User: What is the target, and where does the nanobody sit on it?

Target sequence: MLPIIVTAAILREGETVLITRRPLQSKHGGLWEFPGGKLDPNETPQEGLRRELREELGIDSEVGDIFEVVYFRYPQTPVLILAYECRHLDGVIQNIEVSEHRWVPVTELHRYDILPADAPIIARLQR

Starting nanobody: QVQLQESGGGLVQAGGSLRLSCAASGSTSSIITMGWYRQAPGKEREFVAGISRSGTTEYADSVKGRFTISRDNAKNTVYLQMNSLKPEDTAVYYCAVIDAGMPPGSVSGDDDFDYWGQGTQVTVSS

Co-folded model of the target and the binder:
Amino acid sequence: MLPIIVTAAILREGETVLITRRPLQSKHGGLWEFPGGKLDPNETPQEGLRRELREELGIDSEVGDIFEVVYFRYPQTPVLILAYECRHLDGVIQNIEVSEHRWVPVTELHRYDILPADAPIIARLQR
Amino acid sequence: QVQLQESGGGLVQAGGSLRLSCAASGSTSSIITMGWYRQAPGKEREFVAGISRSGTTEYADSVKGRFTISRDNAKNTVYLQMNSLKPEDTAVYYCAVIDAGMPPGSVSGDDDFDYWGQGTQVTVSS
Repeated sequence: MLPIIVTAAILREGETVLITRRPLQSKHGGLWEFPGGKLDPNETPQEGLRRELREELGIDSEVGDIFEVVYFRYPQTPVLILAYECRHLDGVIQNIEVSEHRWVPVTELHRYDILPADAPIIARLQR
Repeated sequence: QVQLQESGGGLVQAGGSLRLSCAASGSTSSIITMGWYRQAPGKEREFVAGISRSGTTEYADSVKGRFTISRDNAKNTVYLQMNSLKPEDTAVYYCAVIDAGMPPGSVSGDDDFDYWGQGTQVTVSS
């Protein structure tokens, strides 16, 4: 089975990174994640990630180099996560499709219930 | 591989109280969020309340101030204390959980919770 392709943004502010959480009534309720989502047809990963950041947080962003690629096997479907370095260009961060966002020191990420598939991203952030 | 067992439903007069319980069993170590939904006849299922593993709570506007959700992580059990009940609270109440080991909605395209109970009837008479 081919993996579903998902993008994720590494947005930094000093020693912190941005994580978000969906409302408790949603499928991911209570789990923290890096902003991003599934690619739509006919867009590059960079185009998709910029779109997701506008939709979820109301910001314009620059998508830079790949930070990490993660293959994760869920019971019914594998995912391929393309995590990119990103820079916030414009807009005030708003909770549009998320219930909360938080700038978290990379050394404190263990205090959050983050998606298990993001573990390699966290490990790389802490090197 | 989570089983959910609800209890505490029944018939109560308007203004009364009920406490619902839902115990999770099976592979429970990855349960993050527990919650309650309800479905009245002829209506769509609606969110009532949710509680994260860390204790963060959210409520539907229609129940705020009257219902309180809580959980006992050691027993893998979620509770819904329902006070000041109204006839419009009459519904089948379902327990539901989010499991960190299941694919997220951004992957599956499905926004439903991962596991659901069988439902328990709450009937509020006027």

Model: The target is a bacterial 8-oxo-dGTP diphosphatase. The site centers on its loop from Pro23 to Gly29, with neighboring patches around Tyr74 and Pro116. Numbering runs sequentially along each chain, without an antibody scheme. All structures and binding outcomes here are computed, not measured.

User: Replacing binder Ala100 with Asn leaves binding about equal. True or false?

Model: False; predicted binding is worse. Ala100, in CDR3, rests against target Pro116, whereas the variant has no reliable pose. A larger, polar amide may fit this nonpolar contact poorly in the present loop arrangement. The starting design remains the current lead.

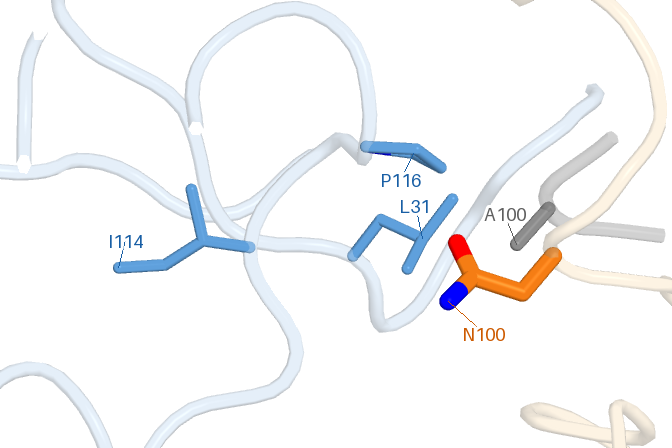
Ala100 to Asn, with the old side chain gray, the new one orange, and target Leu31, Ile114 and Pro116 blue. These views use one predicted model apiece and draw its polar contacts as dashes; the discussion ignores those that don't recur across predictions.

User: Is binding worse or better with Asp111 to Ala and Phe113 to Leu?

Model: Worse, by prediction. In CDR3, Asp111 grazes target Lys27, and Phe113 skims target Leu24, Gln25 and Ser26. The variant cannot be placed confidently. A charge and an aromatic ring disappear together, so neither takes the blame alone.

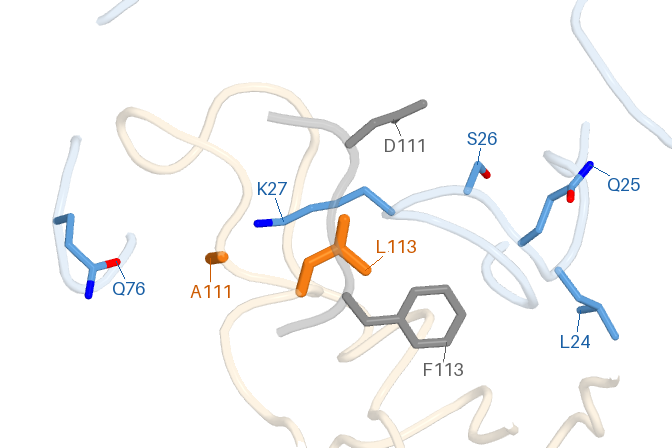
Asp111 to Ala and Phe113 to Leu, laid onto the earlier pose near target Leu24 through Lys27.

User: Is the variant with Thr56 to Trp and Phe113 to Thr predicted to be the better binder?

Model: No, it is predicted worse. Thr56, in CDR2, lightly contacts target Arg21 and Leu24. Added bulk there, or losing the ring beside target Gln25, might explain the uncertain pose.

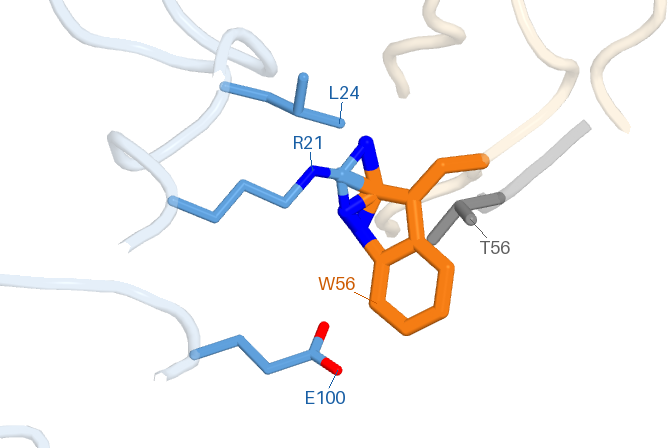
Thr56 to Trp beside target Arg21, Leu24 and Glu100.

User: Would Asp112 to Asn make the binder better?

Model: Probably, yes; predicted binding improves, and this becomes the current lead. Both side chains at this CDR3 position only brush target Lys27. The replacement removes a negative charge while keeping a similar shape, but the contacts do not explain the gain.

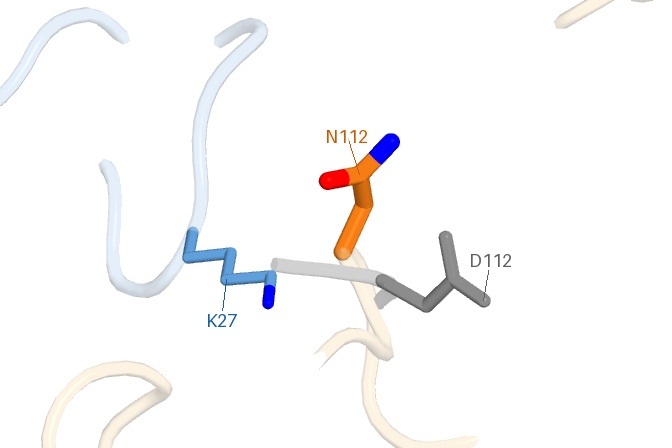
Asp112 to Asn beside target Lys27.

User: Could Ala100 to Asn give this lead a tighter hold?

Model: No, the modelled hold is far looser. Ala100 still lies against target Pro116, and the variant again lacks a dependable pose. Asn112 alone does not appear to help accommodate the amide.

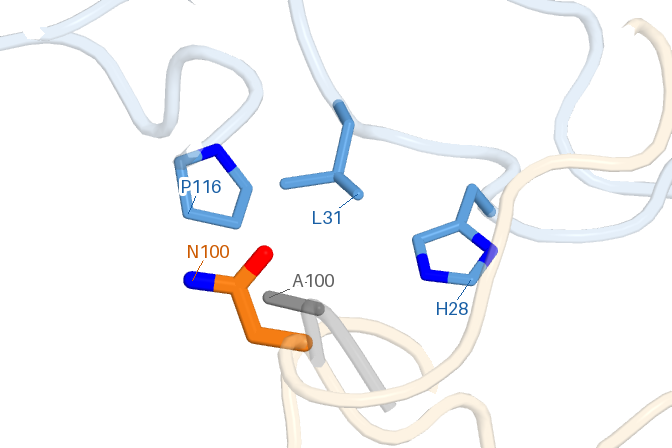
Ala100 to Asn near target His28, Leu31 and Pro116.

User: Does the nanobody bind better with Pro103 to His?

Model: No, it is expected to bind worse. Pro103, in CDR3, sits against target Tyr74, and no clear placement emerges with histidine. The larger, polar ring may be hard to fit there.

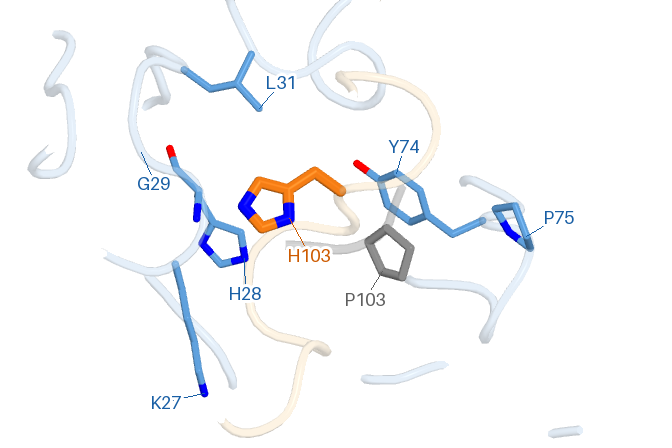
Pro103 to His near target His28, Tyr74 and Pro75.

User: Ser106 to Gly with Phe113 to Tyr binds about as well as the current lead. True or false?

Model: False; it is predicted to bind better, and both replacements carry forward. Phe113 packs against target Gln25. Tyr113 keeps that contact, adds packing with target Leu24 and hydrogen-bonds to its backbone, plausibly through the new hydroxyl. Gly106 gives up serine's faint contact with target Lys38.

Elsewhere, binder Thr56 gains packing and a hydrogen bond with target Arg21, and binder Asn112 bonds to the target Gln25 backbone, while binder Val107 leaves target Val79. Tyrosine offers the more visible explanation, but this step does not isolate it.

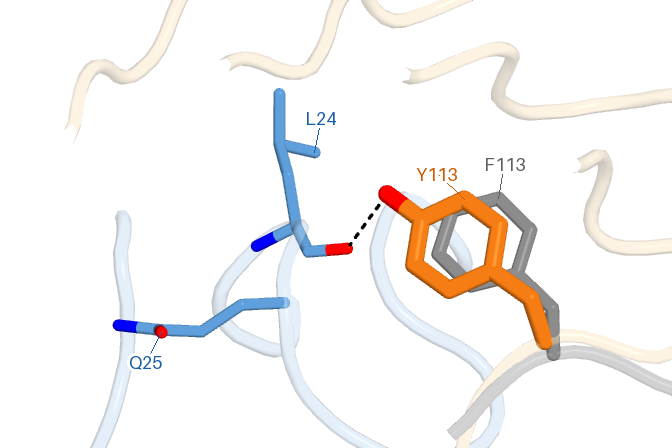
Phe113 to Tyr beside target Leu24 and Gln25.

User: Is binding worse or better with Gly109 to Arg?

Model: Worse, as modelled. Gly109, in CDR3, grazes target Lys27, and arginine only skims that residue and Ser26. Binder Ser52 gains packing with target Leu24, but binder Met102 loses its backbone bond to target His28, and Tyr113 its packing with target Gln25. A positive charge near lysine may unsettle the loop.

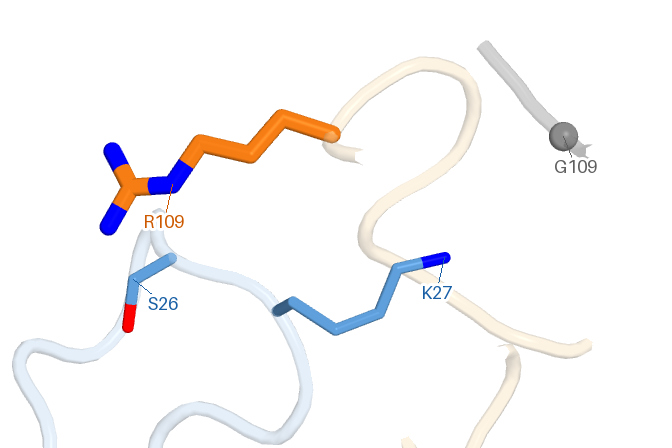
Gly109 to Arg near target Ser26 and Lys27, with the old binder laid onto the new pose.

User: On the current lead, is Ala100 to Asn predicted to give the better binder?

Model: Yes, it is predicted better, and Asn100 is kept. Ala100 now rests on target Leu31, and asparagine reaches both Leu31 and Pro116. Binder Ser52 gains packing with target Leu24 and the Gly109 backbone bonds to target Lys27, although Met102 loses its bond to target His28. Since this replacement was last tried, only Gly106 and Tyr113 have been added, so they probably reposition CDR3 enough to accept it.

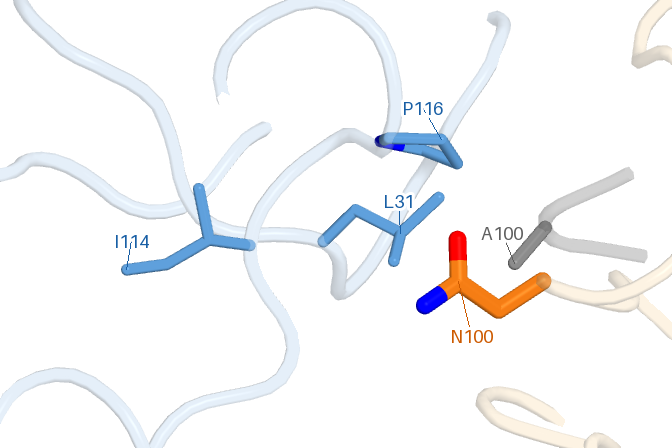
Ala100 to Asn beside target Leu31, Ile114 and Pro116.

User: Would Glu58 to Tyr make the binder better?

Model: Probably not; the prediction is far worse. Glu58, in CDR2, lies against target Pro23 and Leu24 and hydrogen-bonds to the Leu24 backbone. Tyrosine instead packs and bonds with target Gln25, in a different pose. Glutamate seems to help set the binder's orientation.

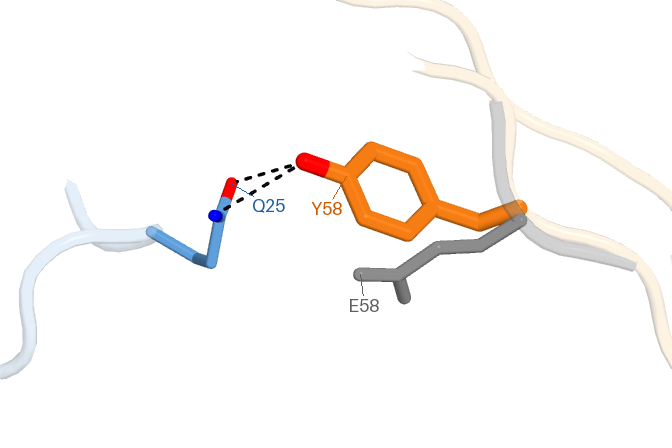
Glu58 to Tyr beside target Gln25, with the old binder laid onto the new pose.

User: Could Ile98 to Leu with Tyr113 to Phe tighten the hold?

Model: No, the computed hold is much looser. Ile98, in CDR3, fits against target His28 and Gly29, while Tyr113 bonds to the target Leu24 backbone. The variant has no trustworthy pose. Shifted branching, the missing hydroxyl or both could be responsible.

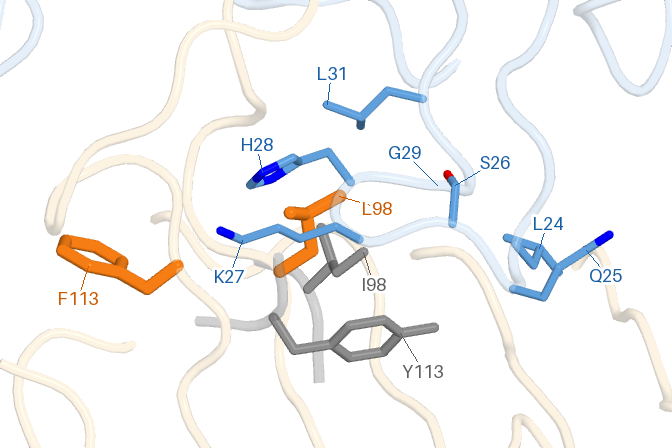
Ile98 to Leu and Tyr113 to Phe along target Leu24 through Gly29.

User: Does the nanobody bind better with Pro104 to Arg?

Model: No, predicted binding is far worse. Pro104 has no stable target contact in the current lead, yet the variant cannot be placed reliably. Lost contacts do not explain this; proline's rigidity may help shape CDR3.

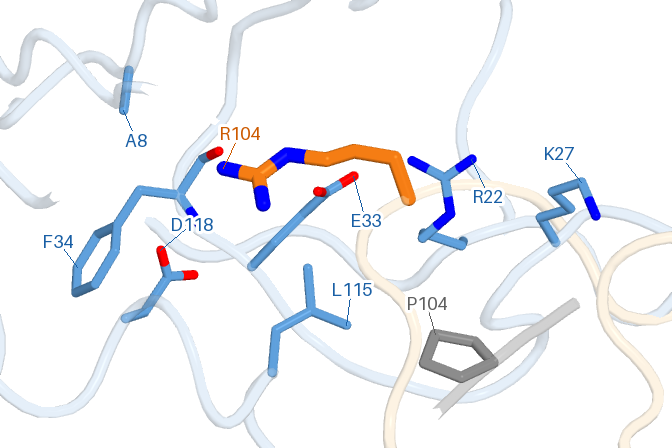
Pro104 to Arg, laid onto the earlier pose near target Arg22, Lys27 and Glu33.

User: Ile51 to Val with Pro103 to Gly leaves binding about equal. True or false?

Model: False; predicted binding is better, and the pair joins the current lead. Before and after, CDR2 position 51 just brushes target Leu24, and position 103 target Pro75. The changes lie elsewhere: the backbones of binder Gly101 and Gly105 bond to target His28 and Lys27 respectively, and binder Met102 settles against target Pro116. Asn100 loses its packing with target Leu31 and Pro116. Glycine may allow a rearrangement that histidine does not, though valine's share is unknown.

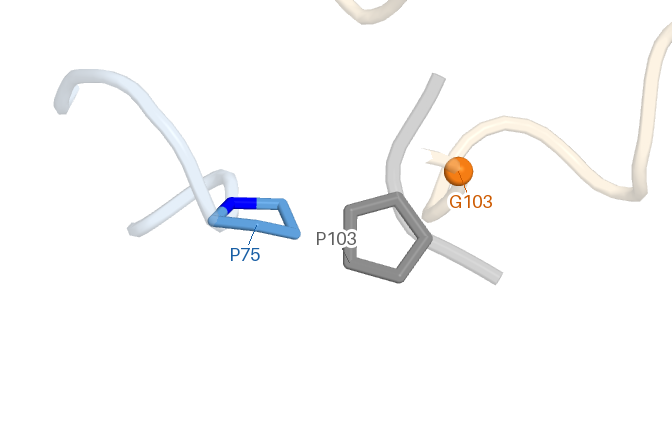
Pro103 to Gly beside target Pro75.

User: Is binding worse or better with Thr33 to Ser and Ser108 to Gly?

Model: Worse, by prediction. In CDR1, Ser33 keeps threonine's bond to the target Gly29 backbone but loses its packing with target Leu24. In CDR3, Gly108 drops a faint contact with target Lys27. Binder Phe47 picks up target Leu24, but Ile32 loses packing with target Gly30, and Tyr113 with target Gln25. Threonine's methyl may matter, though the two replacements are not separated.

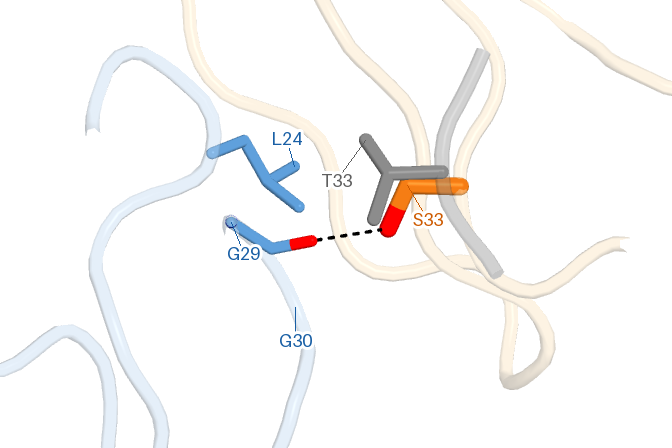
Thr33 to Ser beside target Leu24, Gly29 and Gly30.

User: Is the variant with Gly50 to Ser and Ser108 to Gln predicted to be better?

Model: No, it is predicted far worse. Gly50, in CDR2, grazes target Leu24, and Ser108 skims target Lys27, Gln76 and Thr77. Both replacements add bulk, so crowding is possible, but there is no convincing pose to check.

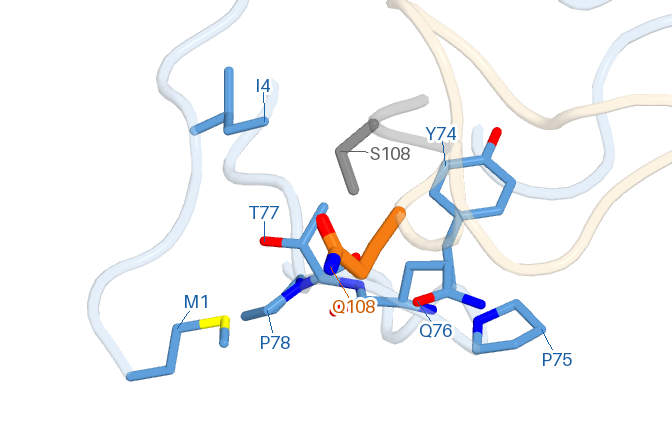
Ser108 to Gln, laid onto the earlier pose near target Tyr74, Gln76 and Thr77.

User: Would Gly105 to Glu with Gly109 to Lys make the binder better?

Model: Probably not; it looks far worse in the prediction. Both glycines bond through their backbones to target Lys27. Glu105 makes no lasting contact, and Lys109 merely brushes target Gln76. Binder Gly101 also loses its bond to target His28, and Val107 its packing with target Tyr74 and Val79. Long, charged side chains may disrupt turns that glycine permits.

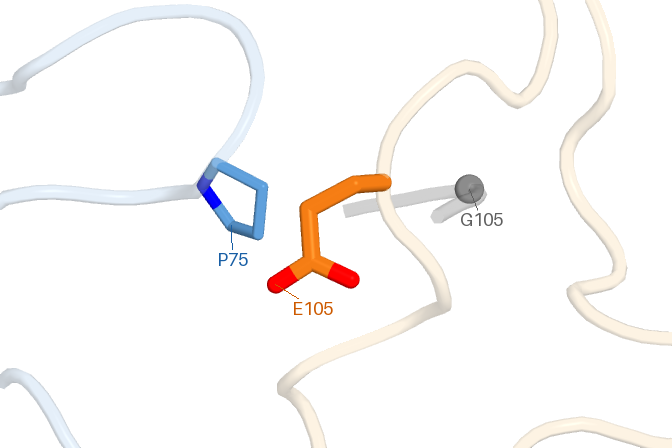
Gly105 to Glu near target Pro75, with the old binder laid onto the new pose.

User: Could Gly101 to Leu give a tighter hold?

Model: No, the expected hold is far looser. Glycine's backbone bond to target His28 gives way to slight contacts with target Tyr74 and Pro75. Binder Met102 and Pro104 engage His28 instead, and Gly103 bonds to target Gln76, but Met102 loses its packing with target Phe72, Tyr74 and Pro116. The new contacts apparently cannot repay that hydrophobic loss.

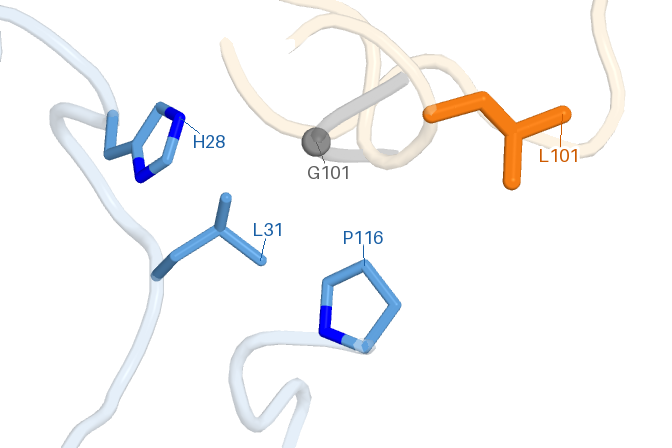
Gly101 to Leu near target His28, Leu31 and Pro116.

User: Does the nanobody bind better with Gly105 to Val and Tyr113 to Thr?

Model: No, modelled binding is much worse. Gly105 bonds to target Lys27, and Tyr113 covers target Leu24 and Gln25, while the variant's placement is unresolved. Valine may restrict the turn, and threonine may be too short to stand in for the ring.

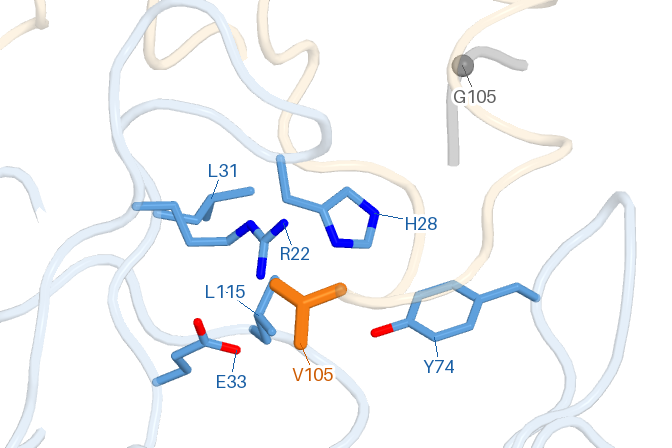
Gly105 to Val, laid onto the earlier pose near target His28, Leu31 and Tyr74.

User: Which design is best overall?

Model: The one carrying Ile51 to Val, Ala100 to Asn, Pro103 to Gly, Ser106 to Gly, Asp112 to Asn and Phe113 to Tyr. It is predicted to bind far better than the start, with a confidently modelled interface.

Final sequence: QVQLQESGGGLVQAGGSLRLSCAASGSTSSIITMGWYRQAPGKEREFVAGVSRSGTTEYADSVKGRFTISRDNAKNTVYLQMNSLKPEDTAVYYCAVIDNGMGPGGVSGDDNYDYWGQGTQVTVSS

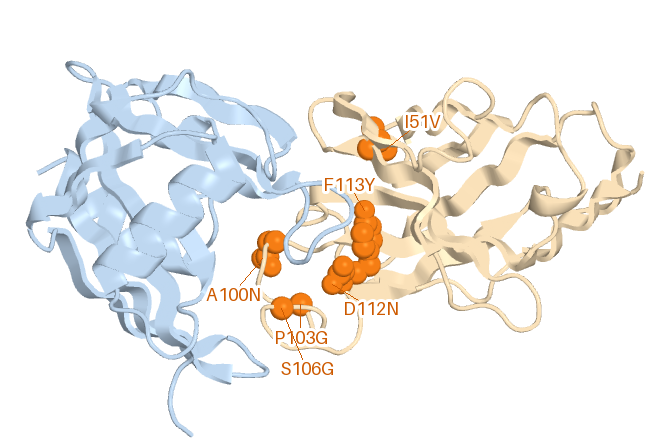
The final complex, with the target pale blue, the binder pale orange and side chains that differ from the start as orange spheres.

User: What does this target want from a binder?

Model: The predictions favor close packing and hydrogen bonds to the backbone of the target's Pro23 to Gly29 loop. Binder Thr33, Tyr37, Glu58, Asn112 and Tyr113 supply the polar groups, with branched, nonpolar Ile98 packed alongside. Around that core, hydrophobic binder Met102 covers target Phe72, Tyr74 and Pro116, Val107 meets target Tyr74 and Val79, and Ile32 meets target Leu31. Binder Arg53 forms a salt bridge with target Asp113, and Thr56 bonds to target Arg21.

They also favor glycine at binder positions 101, 105 and 109, where the CDR3 backbone bonds to target His28 and Lys27. They argue against bulky or charged replacements there, against Tyr58 or Arg104, and against giving up the ring or hydroxyl at 113, although the evidence for 105 and 113 comes from paired replacements. Asn100 is favored only after other CDR3 changes, so each side chain is best judged within the loop that carries it.